Biochemist: The target is a DNA-binding helix-turn-helix protein from Veillonella sp. CAG:933.

Target sequence: MDIRKYTSTKIKEYRKQRGLTQKELGDLVGVKHNTISGYENGTNEPEQDILFKIASALHISINELFPETKISFLIMALIFQNV

Starting minibinder: SEEEFKRILREVLRRDPELAKLFRRVASRVKGVSEEEVFDVIARFLLKLFEGEGVEVTLESVSRELWVLLSALDEMSDEELAEKFEFIKRVANQ

Structure prediction before any mutation:
């Protein structure tokens, strides 16, 4: 899975869910609205610090912006497999 | 190293209030175990898995896997949580 494409989609999804325009999200994060647009269409990759600010502005964990990985599935298997 | 991993884990919790809230909620449900001990056990468990799979330790990777683990534990009953925590502790200590 393309992590940038996943993250871009989730930022847009949560922004819309919160009823925010790209400008409003940009104002909360400290970037211009066209920068948010670039994040949401995948042409601009946000730095880690910006991702934390975006997540905070959207009132979500940064982890809502990332897909599960192979080790994520290993953790789930270990936790539910052994009693 | 365990100390480096714990430092990164603490930074993740500091920077992500929703993840920190989830951690505190889960830790408060582990009866008879301090929040600090829950933190230490989880840190050792995750580090062992990262080392075993050769996964790079970063703020992003640590944050993601902590979230996955805590989310799973949070969904459990108190009885299930106690059982799984003891399993996690055994893995952390091997």
């Amino acid at each position: 899975m393309d992590i940038r494409k996943y993250t871009s989609t989730k930022i847009k999804e949560y922004r819309k869910q919160r009823g925010l325009t790209q400008k409003e999200l940009g104002d909360l994060v400290g970037v211009k609205h066209n920068t948010i647009s670039g994040y949401e269409n995948g042409t601009n990759e946000p730095e880690q610090d910006i991702l934390f600010k975006i997540a905070s502005a959207l009132h979500i964990s940064i982890n809502e912006l990332f897909p599960e990985t192979k080790i994520s599935f290993l953790i789930m298997a270990l936790i539910f497999q052994n009693v | 190293s365990e100390e480096e991993f714990k430092r990164i884990l603490r930074e993740v919790l500091r920077r992500d209030p929703e993840l920190a809230k989830l951690f505190r909620r889960v830790a408060s449900r582990v009866k008879g175990v301090s929040e600090e001990e829950v933190f230490d056990v989880i840190a050792r468990f995750l580090l062992k898995l990262f080392e075993g799979e050769g996964v790079e330790v970063t703020l992003e990777s640590v944050s993601r896997e902590l979230w996955v683990l805590l989310s799973a534990l949070d969904e459990m009953s108190d009885e299930e949580l106690a059982e799984k925590f003891e399993f996690i502790k055994r893995v952390a200590n091997q």

Structural biologist: Every structure and change in binding here is predicted rather than measured.

Biochemist: What happens to the binder with valine in place of Leu19, proline in place of Lys48 and serine in place of Glu60?

Structural biologist: Predicted affinity rises, and this variant becomes the incumbent, the design that further edits build on. Like the glutamate, Ser60 rests against target Phe66, but it adds side-chain and backbone hydrogen bonds to target Gln48. Position 19 stays marginal and binder position 48 makes no lasting contact, so serine is a plausible contributor, though it isn't isolated.

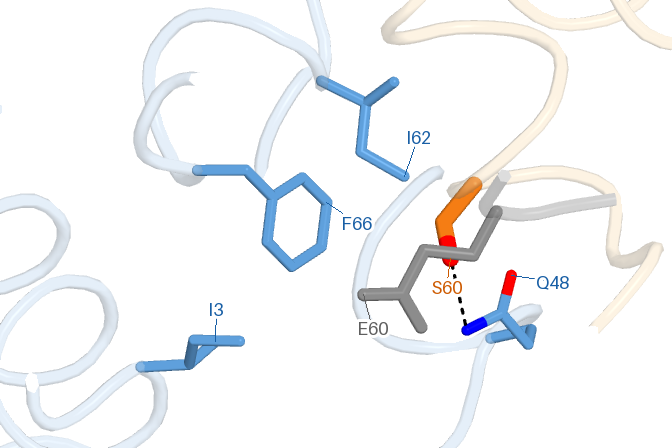
Serine in place of Glu60 near target Gln48, Ile62 and Phe66, with the old side chain gray, the new orange and target residues blue. Dashes in these pictures mark polar contacts in a single prediction; the discussion ignores those that don't recur across predictions.

Biochemist: And arginine in place of Asp16, asparagine in place of Glu65 and threonine in place of Lys84?

Structural biologist: That scores far below the incumbent. Asp16 hydrogen-bonds to target Ser61, Glu65 to target Thr69 and Ser72, and Lys84 to the backbone of target Ile79. Those bonds may suffer, but the variant cannot be reliably placed.

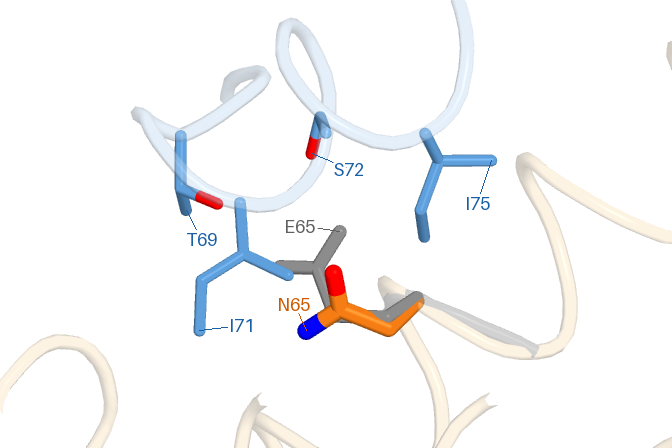
Asparagine in place of Glu65, overlaid on the earlier pose beside target Thr69 and Ser72.

Biochemist: What about isoleucine in place of Arg15, glutamate in place of Leu46 and aspartate in place of Glu65?

Structural biologist: Predicted affinity falls. Isoleucine keeps arginine's contact with target Phe52 but cannot form its salt bridge to target Asp49. The shorter Asp65 preserves the hydrogen bonds, yet both it and Glu46 lose packing against target Ile75, probably leaving that hydrophobic side chain less covered.

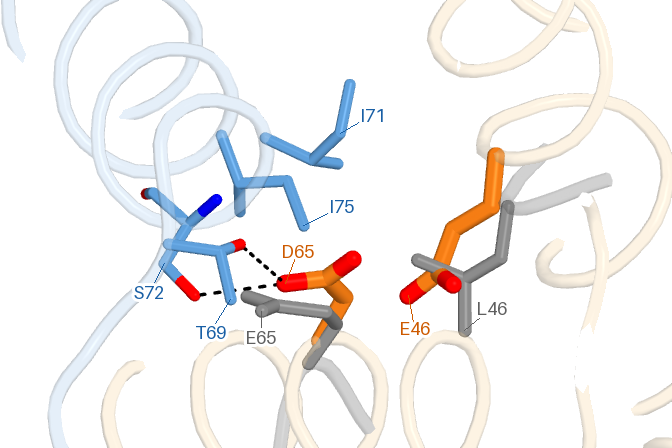
Aspartate in place of Glu65 and glutamate in place of Leu46, near target Ser72 and Ile75.

Biochemist: How about aspartate in place of Ser63 and glutamate in place of Arg64?

Structural biologist: The pair is computed to be strongly unfavorable. Both original residues hydrogen-bond to target Asn63. Added negative charge near target Glu68 might be unwelcome, but without a dependable structure that is conjecture.

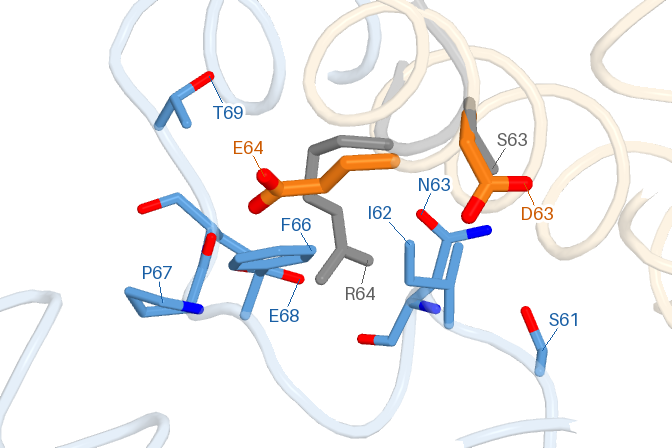
Aspartate in place of Ser63 and glutamate in place of Arg64, overlaid on the earlier pose near target Asn63 and Glu68.

Biochemist: Leucine in place of Glu65, alanine in place of Val68 and leucine in place of Ile88?

Structural biologist: By the model, that variant is much less likely to bind, and its placement is uncertain. Leucine cannot make glutamate's side-chain hydrogen bonds, alanine offers less bulk where valine meets target Ile75 and Met76, and Leu88 reshapes a side chain that touches target Ile79.

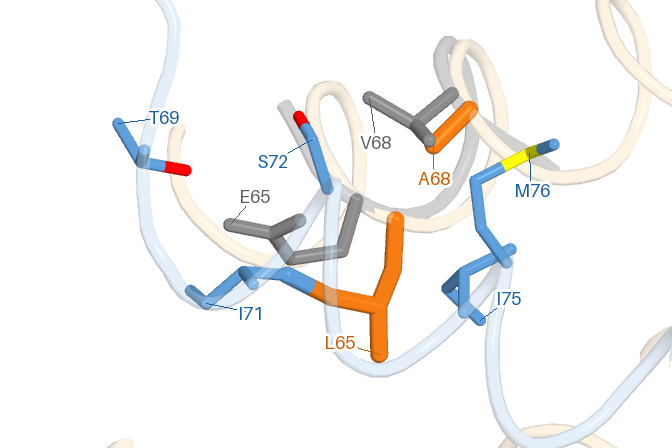
Leucine in place of Glu65 and alanine in place of Val68, near target Ser72, Ile75 and Met76.

Biochemist: What do proline in place of Leu59 and threonine in place of Val68 do?

Structural biologist: Predicted affinity rises sharply, and both edits carry forward. Pro59 still meets target Phe52, and Thr68 keeps valine's contacts with target Ser72, Ile75 and Met76. Elsewhere, binder Leu49 gains target Leu78, and binder Glu53 gains target Ile71 and Leu74. Proline may steady the start of its helix, but the contacts don't readily explain so large a gain.

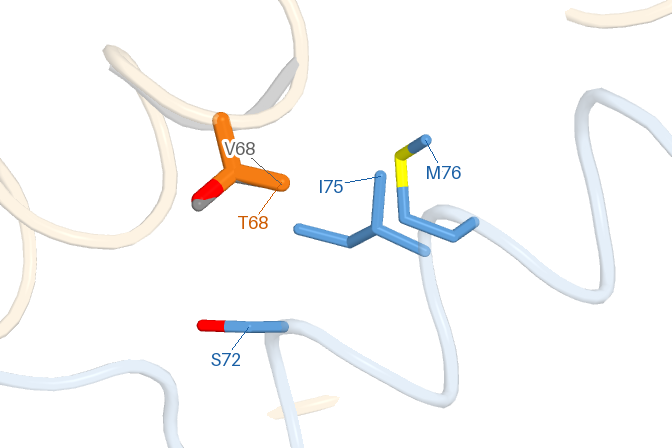
Threonine in place of Val68, beside target Ser72, Ile75 and Met76.

Biochemist: And histidine in place of Arg15, threonine in place of Glu18 and serine in place of Leu69?

Structural biologist: Together they score far below the incumbent. His15 loses the salt bridge to target Asp49, and small, polar Ser69 only grazes target Ile75 and Ile79, where leucine packs. Either loss could matter. Thr18 keeps the contact with target Ser61.

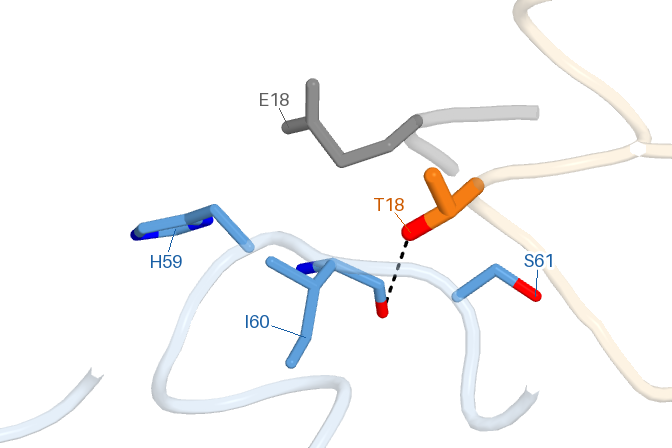
Threonine in place of Glu18, beside target His59, Ile60 and Ser61.

Biochemist: What about histidine in place of Pro59, glutamine in place of Ser63 and serine in place of Glu65?

Structural biologist: Predicted affinity falls steeply, with no trustworthy arrangement to inspect. The original residues engage target Phe52, Asn63 and Thr69, respectively. Serine may be too short to stand in for glutamate, but the cause is unresolved.

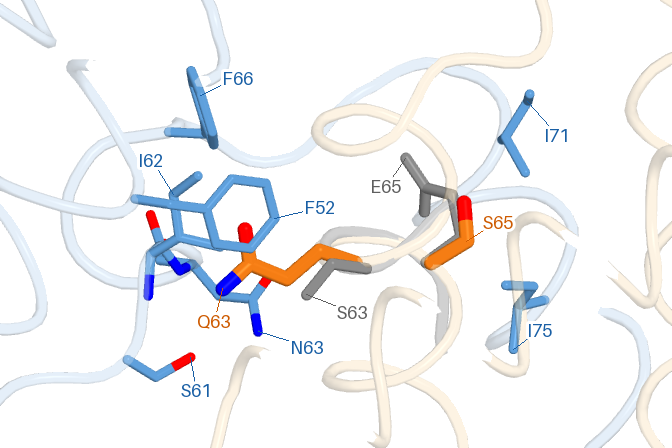
Serine in place of Glu65 and glutamine in place of Ser63, overlaid on the earlier pose near target Asn63 and Ile71.

Biochemist: Phenylalanine in place of Arg15, alanine in place of Phe50 and tryptophan in place of Arg64?

Structural biologist: These are computed to be very unfavorable, and the new contacts are uncertain. Phenylalanine cannot form a salt bridge with target Asp49, alanine removes the ring lying against target Ile71, and rigid tryptophan may fit poorly where arginine reaches the target's backbone.

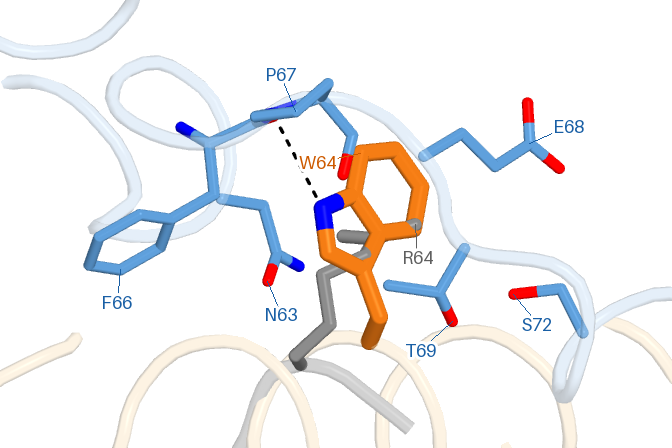
Tryptophan in place of Arg64, near target Asn63, Phe66 and Pro67.

Biochemist: How do lysine in place of Arg15, leucine in place of Val19 and glutamate in place of Ser60 fare?

Structural biologist: They score far below the incumbent. Lysine retains the salt bridge and Leu19 remains peripheral. Glu60 still hydrogen-bonds to target Gln48, but serine's backbone bond to it disappears, as does one from binder Thr58. These modest changes hardly account for the size of the drop.

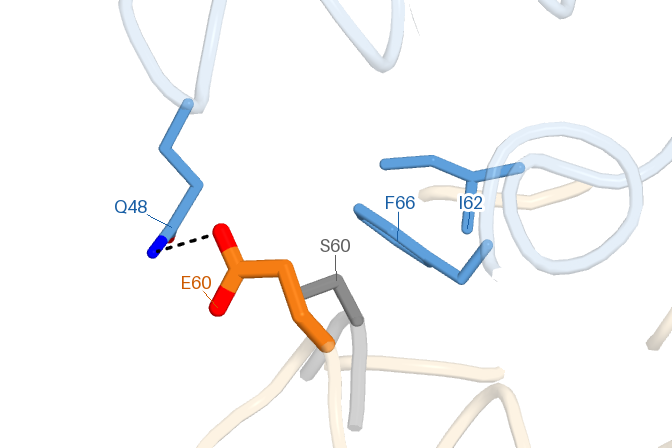
Glutamate in place of Ser60, beside target Gln48, Ile62 and Phe66.

Biochemist: And glutamate in place of Arg15, tryptophan in place of Leu46 and methionine in place of Leu69?

Structural biologist: The model finds binding much less likely and settles on no clear geometry. Glu15 could repel target Asp49, while replacing the leucines could disturb the fit around target Ile75.

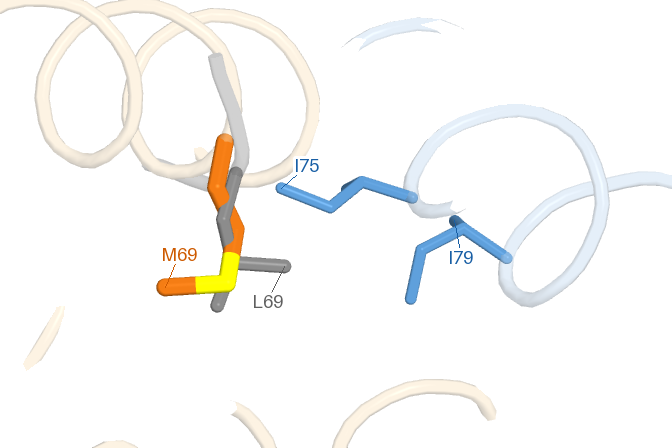
Methionine in place of Leu69, overlaid on the earlier pose beside target Ile75 and Ile79.

Biochemist: What about proline in place of Glu18, alanine in place of Ser63 and glycine in place of Ala82?

Structural biologist: This variant scores above the incumbent and replaces it. Pro18 keeps the contact with target Ser61, Ala63 gives up serine's hydrogen bonds to target Asn63, and binder position 82 has no stable contact either way. The contacts don't explain the gain, but those bonds appear dispensable.

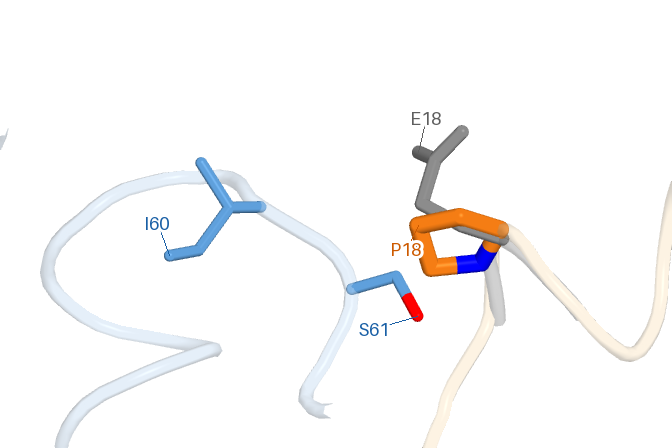
Proline in place of Glu18, beside target Ile60 and Ser61.

Biochemist: Leucine in place of Pro59 and glutamate in place of Ser60?

Structural biologist: Predicted affinity falls a long way with these starting residues restored. Leu59 touches the same target residues as proline, but Glu60 loses the hydrogen bonds to target Gln48, and binder Glu53 loses its salt bridge to target Lys70. Proline and serine together may seat this helix better.

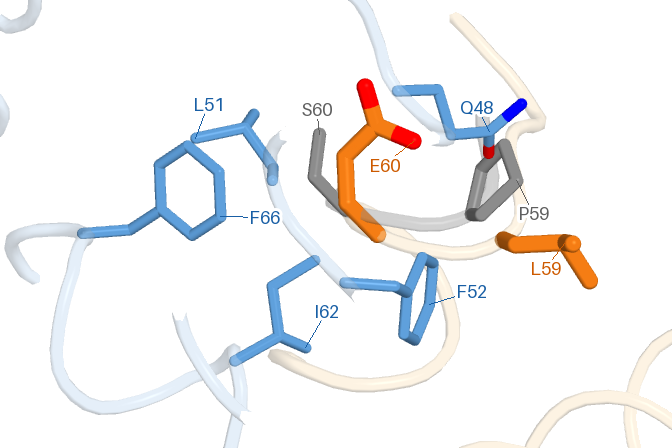
Leucine in place of Pro59 and glutamate in place of Ser60, near target Gln48, Phe52 and Phe66.

Biochemist: How about lysine in place of Leu49, methionine in place of Arg64 and phenylalanine in place of Glu80?

Structural biologist: That is computed to be strongly unfavorable, with no reliable placement. Lysine would put charge against target Ile71, Ile75 and Leu78, and methionine lacks the groups with which arginine can hydrogen-bond to target Asn63. Binder Glu80 has no persistent contact to lose.

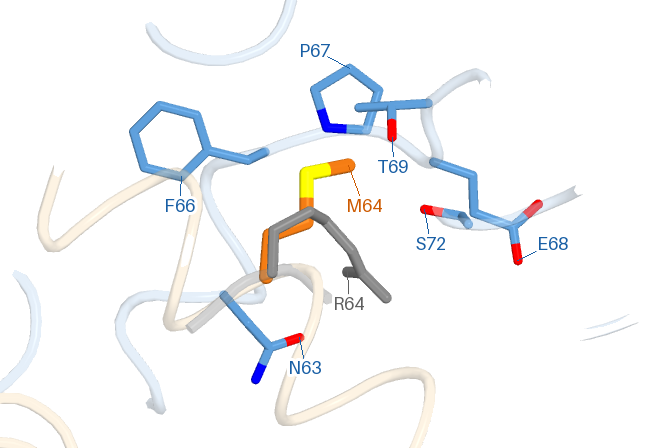
Methionine in place of Arg64, overlaid on the earlier pose near target Asn63 and Phe66.

Biochemist: And threonine in place of Asp16, methionine in place of Phe50 and tryptophan in place of Phe87?

Structural biologist: The variant scores far below the incumbent. Position 16 leaves target Ser61 and Ile62 for Gln48 and Phe52, and its neighbors change partners too, suggesting that the binder shifts. Met50 only brushes target Ile71, and Trp87's closer contact with target Leu78 apparently doesn't compensate.

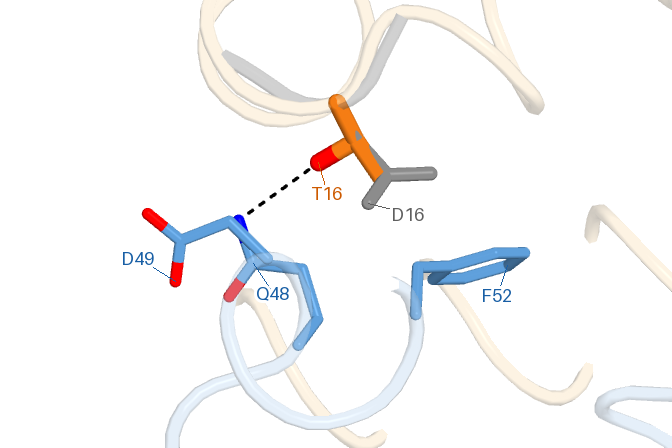
Threonine in place of Asp16, with the old binder overlaid on the new pose near target Gln48, Asp49 and Phe52.

Biochemist: What about phenylalanine in place of Val12, lysine in place of Arg64 and histidine in place of Glu65?

Structural biologist: Predicted affinity falls sharply. Phe12 gains packing against target Phe52 and Ile62, and Lys64 still bonds to target Asn63. His65 keeps a hydrogen bond to target Thr69 but loses those to target Ser72, which may contribute to the drop.

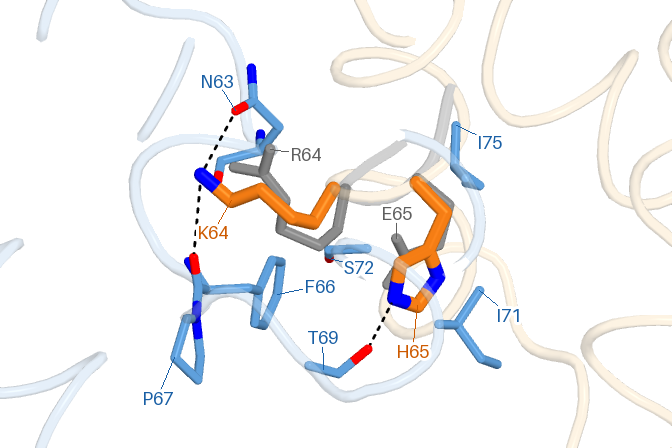
Lysine in place of Arg64 and histidine in place of Glu65, near target Asn63, Thr69 and Ser72.

Biochemist: Which design comes out best overall?

Structural biologist: The incumbent carrying Pro18, Val19, Pro48, Pro59, Ser60, Ala63, Thr68 and Gly82. It scores far above the start, and its interface is confidently predicted.

Final sequence: SEEEFKRILREVLRRDPPVAKLFRRVASRVKGVSEEEVFDVIARFLLPLFEGEGVEVTPSSVARELWTLLSALDEMSDEELGEKFEFIKRVANQ

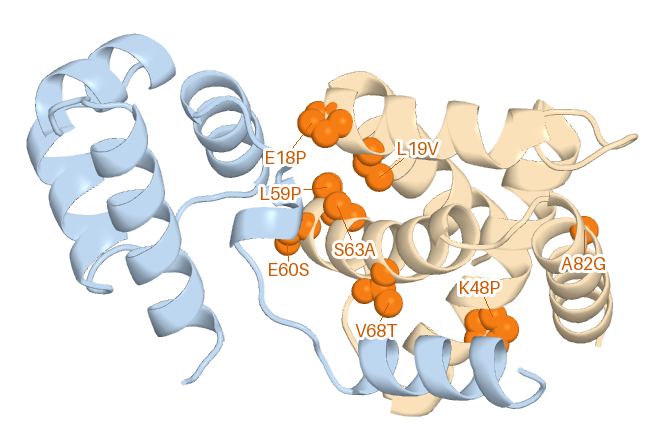
The whole final complex, with the target pale blue, the binder pale orange and side chains that differ from the start as orange spheres.

Biochemist: So what does this target want from a binder?

Structural biologist: The predictions favor hydrophobic side chains at binder positions 45, 46, 49, 50 and 69, covering the target helix that bears Ile71, Ile75, Leu78 and Ile79. Around that patch they favor specific polar partners: Arg15 for target Asp49, Asp16 for target Ser61, Arg64 for target Asn63, and Glu65 for target Thr69 and Ser72. They also favor Pro59 and a small, hydrogen-bonding Ser60 beside target Gln48, with Thr68 against target Ser72 and Met76.

They disfavor glutamate at binder position 60 and polar or charged replacements for Leu46, Leu49 and Leu69. Every variant replacing Arg15, Asp16, Arg64 or Glu65 scores lower, even when the charge is kept. Since the edits always come in groups, each single-position preference remains an inference.